# Antibody Fv design against exodeoxyribonuclease 7 small subunit

The target was the exodeoxyribonuclease 7 small subunit from unclassified Planctomycetota.

Target sequence: MADNNISSLSFEQAIKKLTDIVGKIENGQISLEQSLAQYEQGMELIKHCRAILQKAEKKIEEISKEKEK

Starting Fv, with heavy (HC) and light (LC) chains each numbered sequentially: VH: QVQLQESGPGLVKPSETLSLTCTVSGYSNILFRPWGWIRQPPGKGLEWIGSITALEGTYYNPSLKTRVTISVDTSKNQFSLKLSSVTAADTAVYYCARDNLAILLAKLFGGISFDIWGQGTMVTVSS VL: QSALTQPPSASGSPGQSVTISCTGTSSDIGGYGYVSWYQQHPGKAPKLMIYEVSKRPSGVPDRFSGSKSGNTASLTVSGLQAEDEADYYCSSDESLFVPVFGGGTKLTVL

This is the structural model for those sequences.
């Protein structure tokens, strides 16, 4: 089970890994079992990407409130 | 080449259940893309019915949700539509279609765009 | 009923340009930012012409272009040809995996 330090990846690094996973699944070179394992890893990358985006959104809201002062 | 083909009865009696199947041929793996059902009443526009991903579940048009079931049979590379309690208003051409994006990308970036469609099948609701 | 508003018809002469509008709300076109356009000839299935606002699938000529501003998306067909005569539908997402279609625009080539 490869955790692979997903939490340490940048948004751009996570997107690159996610794109690679999609390519592996869709080119048909790996088994169904391997495809499902890759899909599960892809879901973890999506969660990480969403967390990064949520933090960015909160930061933008903070900046907007500081400007209102 | 990926091809989609709708099949099922063209005539359904009022109050019964409309049942259609979409068979996916060509590239083999139905699991990793969203698949949709869209209908078009004669002379009218397109209406999305619902979509399914084999791994993530189903999404339905809120106006039809109580009457619609979409399911998948991965062993046959097929997905199906059931629409219960039909009336004449359900008379339409029914299409199945594939989302342009693989499901992992669609979940992150959003947006459904249907890049491959079946030829459509006319379903008439009549006594 | 459609959540996206399109004019019921549009027309142009061969070689001209025509633009078809698609107006939604901040919950779809204005919110998600993504819009798709479909071409449908009589008796045929729809064909995807534009996705992600402005991208063309392989095989769609570059005389088809898409854009958006605020809550309104536009499909522009330049160098109008007889075969462009068809119905055109926009779509956008109200939420993740929940698309809505416009009511359609009949494009006539004069």

All structures and binding changes described here are computational predictions, not experimental observations.

## LC G33Y

The first candidate, LC G33Y, ranked better than the starting Fv and became the working design. Neither glycine nor tyrosine at this CDR-L1 position made steady contact with the target. HC F32 gained packing against target L32, so the benefit may have been indirect.

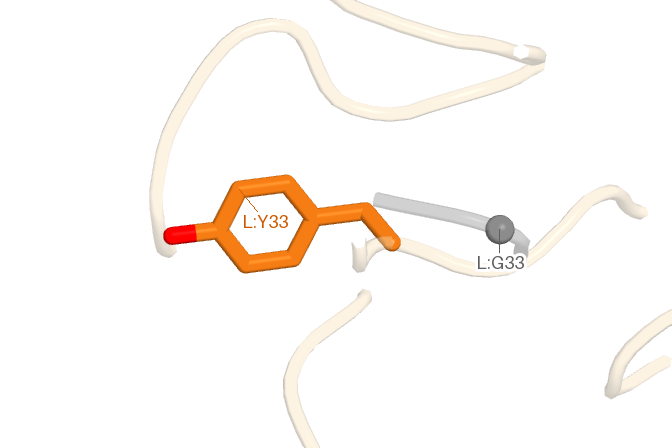
LC G33Y with the old binder overlaid on the new pose, old side chain gray and new orange; target residues, blue in close-ups, are too distant to appear. Throughout, dashed lines are the polar contacts of just the one model drawn; the text goes by what most predictions agree on, which may be fewer bonds.

## HC F32Y and HC R33F

Combining HC F32Y with HC R33F gave a far poorer predicted binder. In CDR-H1, F32 had packed against target I25, L32, S35, L36 and Y39, while R33 formed a salt bridge with target E26. The candidate could not be placed reliably. Adding a hydroxyl to a largely nonpolar contact or removing the charge pair could each have been responsible.

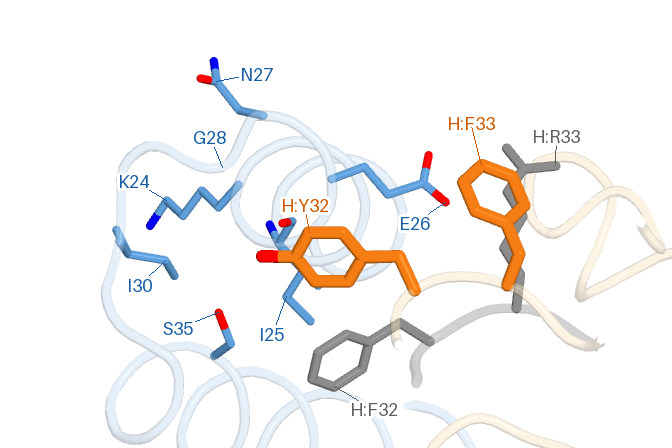
HC F32Y and R33F overlaid on the earlier pose, with target K24, I25, E26, N27, G28, I30 and S35.

## HC I112F

HC I112F was computed to be strongly unfavorable. This CDR-H3 isoleucine had no persistent target contact, and the phenylalanine version had no dependable pose. The contacts offer no explanation, though a bulky ring might have disturbed the loop.

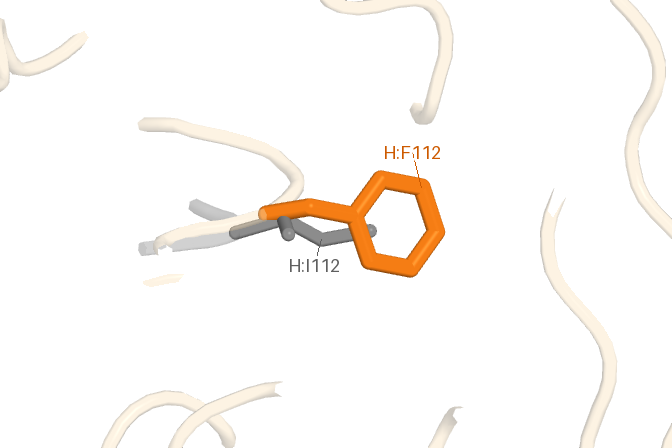
HC I112F overlaid on the earlier pose, with no target residue in range.

## HC L105A

Predicted affinity fell sharply with HC L105A. The CDR-H3 leucine had rested against target L18 and V22, and the binding mode became uncertain without it. Alanine's single methyl group was probably too short to cover these hydrophobic helix residues.

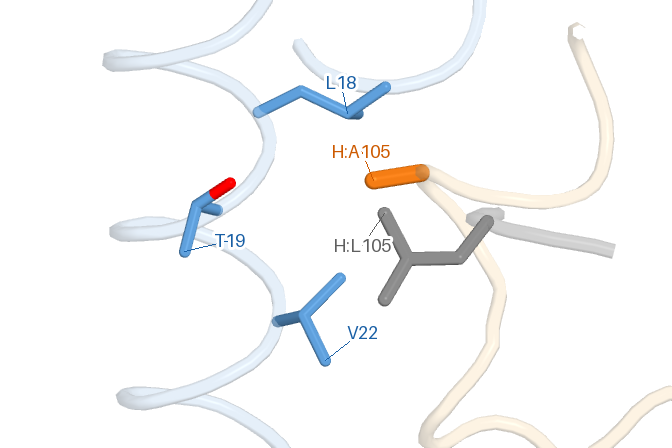
HC L105A beside target L18, T19 and V22.

## HC R33Y and HC L104I

The candidate carrying HC R33Y and HC L104I ranked much worse. R33 had paired with target E26, and L104 in CDR-H3 had nestled among target L18, V22, Y39, G42, M43 and I46. No trustworthy pose emerged. Tyrosine cannot form the salt bridge, and isoleucine branches closer to the backbone than leucine, which might spoil a snug fit. The two effects were not separated.

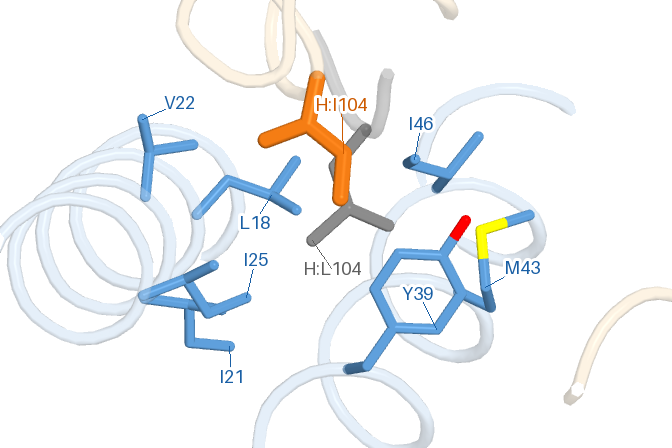
HC L104I among target L18, I21, V22, I25, Y39, M43 and I46.

## HC L55F

HC L55F was markedly inferior by the score. The CDR-H2 leucine had leaned on target Y39, whereas the phenylalanine candidate lacked a convincing placement. Both side chains are hydrophobic, suggesting that the ring's size or shape was the problem.

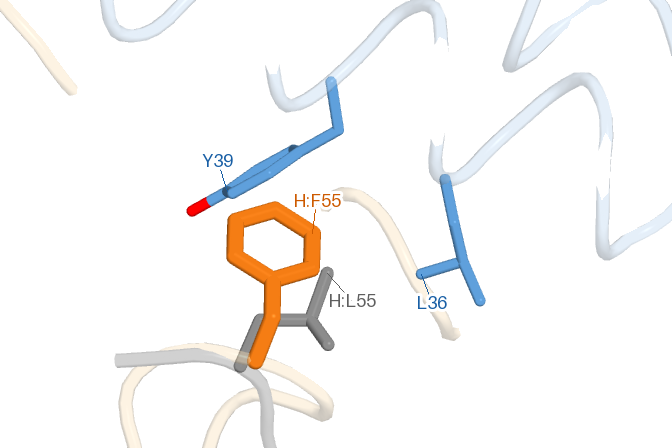
HC L55F overlaid on the earlier pose, near target L36 and Y39.

## HC I103S and HC L104Y

Together, HC I103S and HC L104Y caused a large drop in predicted affinity. I103 had packed against target Y39, and L104 had occupied the hydrophobic patch formed by target L18, V22, Y39, G42, M43 and I46. The new pose was unreliable. Serine offers little nonpolar surface and tyrosine may have crowded the patch, but neither can be blamed individually.

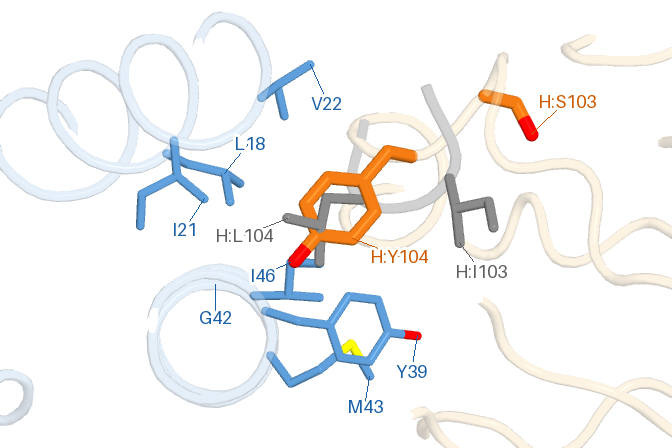
HC I103S and L104Y with target L18, I21, V22, Y39, G42, M43 and I46.

## HC K107L

HC K107L produced a better predicted binder and was carried forward. The CDR-H3 lysine had packed against target M43 and made a backbone hydrogen bond to target R50, but its positive charge sat close to that arginine. Leucine kept both contacts and also reached target I46. The gain plausibly came from extending the hydrophobic contact while removing a repulsive charge.

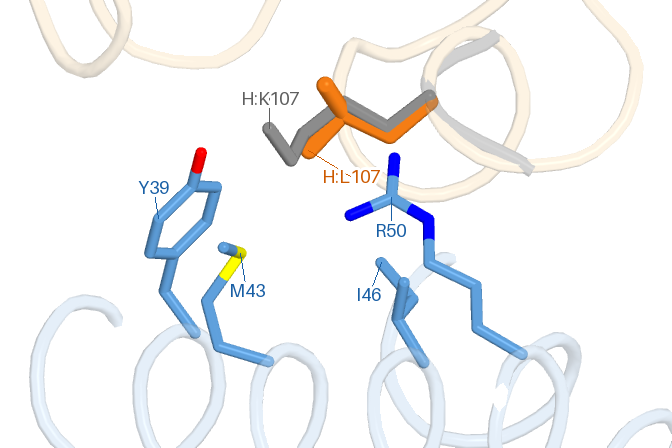
HC K107L beside target Y39, M43, I46 and R50.

## HC I103V

With HC I103V, predicted affinity was essentially unchanged, and the working design kept isoleucine. Valine packed against target Y39 just as isoleucine had, so the extra carbon apparently contributed little.

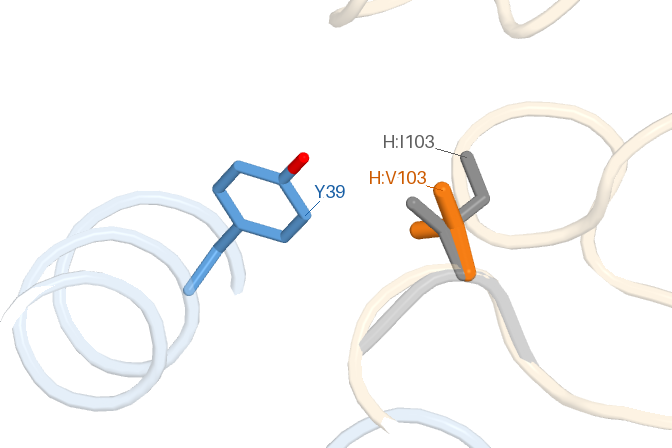
HC I103V next to target Y39.

## HC G111T

HC G111T ranked far below the working design. Neither residue at this CDR-H3 position held a target contact, although nearby HC F109 lost its packing against target I15. Glycine permits backbone angles that threonine disfavors, so the replacement may have reshaped the loop.

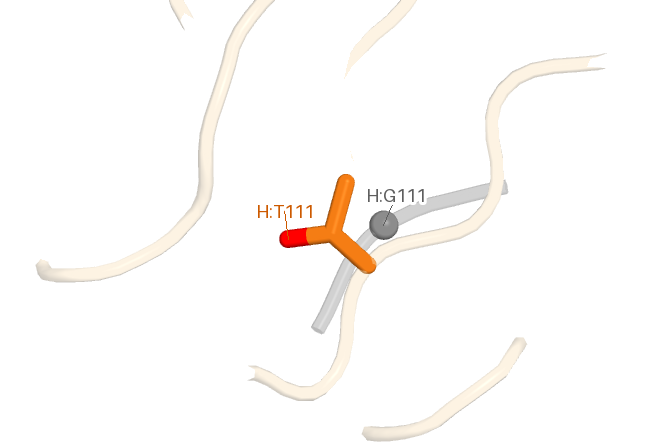
HC G111T, with no target residue near enough to draw.

## HC L101H and LC G31S

Pairing HC L101H with LC G31S was computed to be highly unfavorable. These positions, in CDR-H3 and CDR-L1 respectively, had no stable contact with the target before or after. The contacts therefore leave the loss unexplained, and either replacement could have caused it.

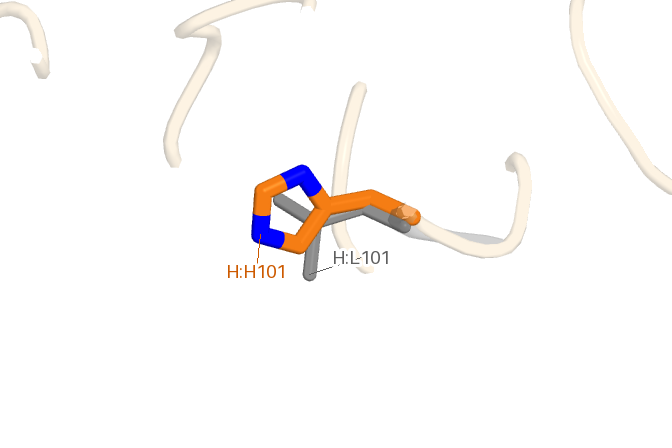
HC L101H, with no target residue close by.

## HC Y27F and HC A102Y

HC Y27F with HC A102Y made a much poorer predicted binder. Y27 in CDR-H1 had only grazed target E26 and N27, while A102 in CDR-H3 had sat against target V22. The candidate's position on the target was uncertain. Tyrosine may have been too large for alanine's place, though the hydroxyl lost at HC 27 could also have mattered.

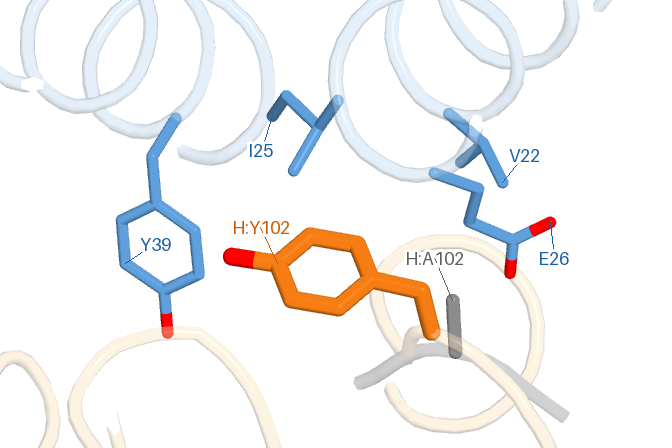
HC A102Y with target V22, I25, E26 and Y39.

## HC F109L and LC L96P

The combination of HC F109L and LC L96P was greatly inferior by the score. F109 in CDR-H3 had packed against target I15, a contact the smaller leucine did not sustain. LC 96 had no steady target contact as either residue, but proline could have strained CDR-L3. Each replacement remains a possible cause.

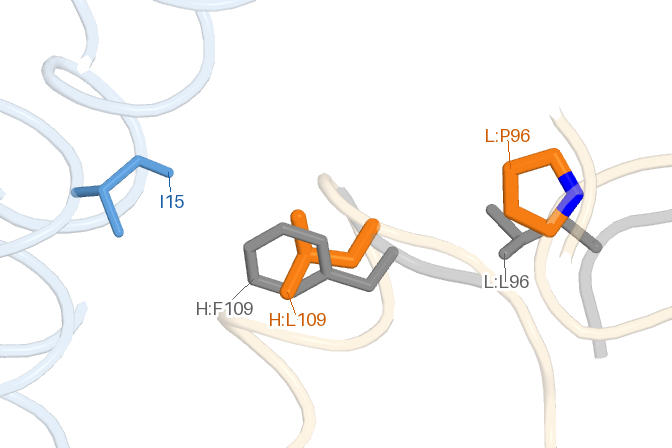
HC F109L and LC L96P, with target I15.

## HC I103L and LC I29V

Predicted affinity rose with HC I103L and LC I29V, and both entered the working design. Leucine at HC 103 packed against target Y39, as isoleucine had. LC 29, in CDR-L1, made no lasting target contact in either form. A subtle improvement in fit or loop support is possible, but the contacts show neither why the pair helped nor which member did.

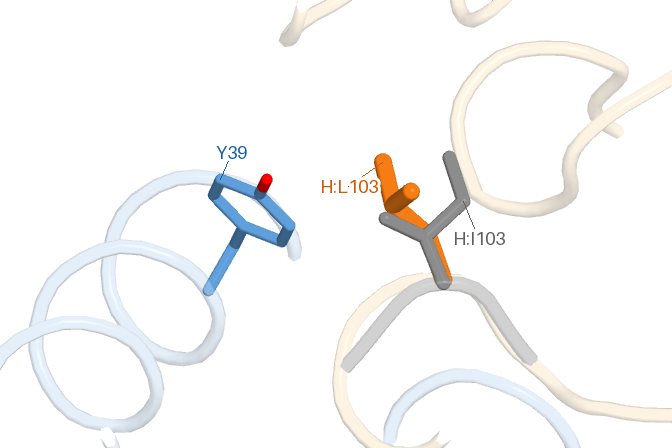
HC I103L against target Y39.

## HC L107E

HC L107E was computed to be severely unfavorable. Leucine had packed against target M43 and I46, with a backbone hydrogen bond to target R50, and the glutamate candidate had no well-defined pose. Although glutamate could in principle pair with that arginine, leucine ranked above both charged residues tried here. Nonpolar packing probably mattered more than charge pairing.

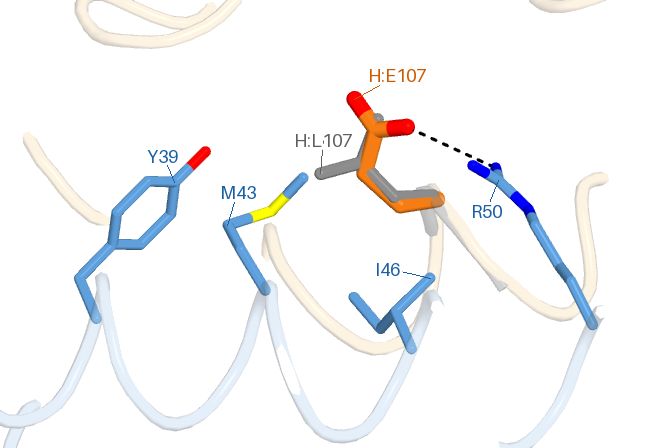
HC L107E near target Y39, M43, I46 and R50.

## HC D115G

HC D115G ranked about level with the working design and was not adopted. Neither residue at this CDR-H3 position engaged the target steadily. HC F109 again lost its contact with target I15, suggesting that this loss alone did not account for the large drops in the HC G111T and HC F109L candidates.

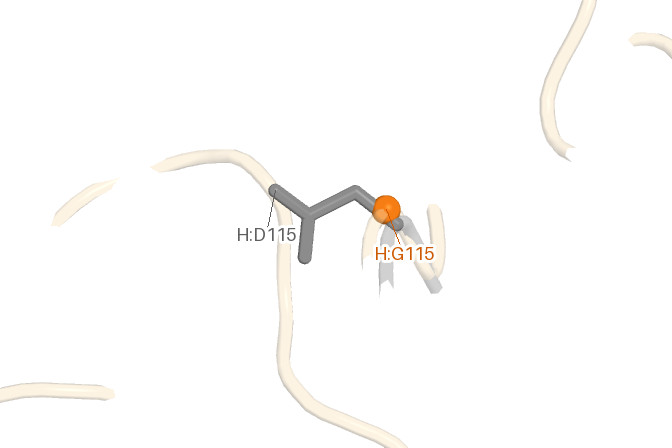
HC D115G, with no target residue within drawing distance.

## Final design

The best design carried LC G33Y, HC K107L, HC I103L and LC I29V. It ranked far better than the starting Fv, and its predicted interface was of moderate confidence.

Final sequence: VH: QVQLQESGPGLVKPSETLSLTCTVSGYSNILFRPWGWIRQPPGKGLEWIGSITALEGTYYNPSLKTRVTISVDTSKNQFSLKLSSVTAADTAVYYCARDNLALLLALLFGGISFDIWGQGTMVTVSS VL: QSALTQPPSASGSPGQSVTISCTGTSSDVGGYYYVSWYQQHPGKAPKLMIYEVSKRPSGVPDRFSGSKSGNTASLTVSGLQAEDEADYYCSSDESLFVPVFGGGTKLTVL

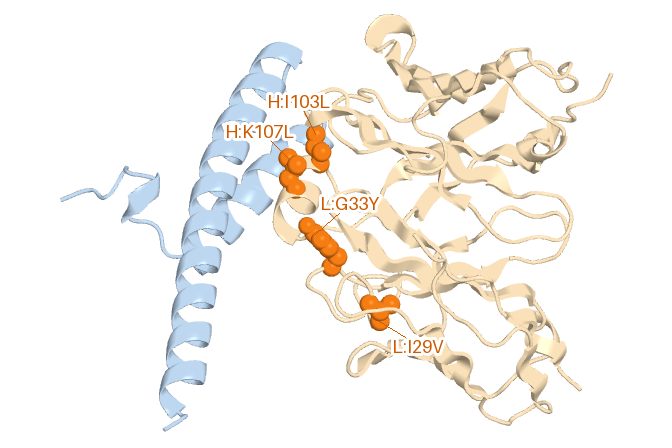
The final complex, with the target pale blue, the binder pale orange and side chains changed from the start as orange spheres.

## What the predictions favored

The predictions favored a largely aliphatic CDR-H3 lying against the target's hydrophobic helices. HC L104 had the broadest contact, spanning target L18, V22, Y39, G42, M43 and I46. HC L105 covered target L18 and V22, where alanine appeared too small, and HC L107 covered target M43 and I46, where leucine outranked lysine and glutamate. HC 103 accommodated isoleucine, valine or leucine against target Y39. The small HC A102 met target V22, HC L108 met target I46 and C49, and HC F109 reached target I15.

Outside that loop, the modelled interface relied on the aromatic HC F32 across target I25, L32, S35, L36 and Y39, and on HC L55 against target L36 and Y39. Polar contacts came from HC R33 and Y27 to target E26, HC E56 to target Y39, and the HC 107 backbone to target R50.

The predictions argued against charge at HC 107, shortening HC L105, phenylalanine at HC 55 or 112, and threonine at HC 111. Candidates altering HC F32, R33, A102, L104 or F109 also ranked far worse, but always carried a second replacement, so the case for keeping each is less certain. Positions away from the target could shift predicted affinity in either direction, so a lack of contacts did not make a residue safe to replace.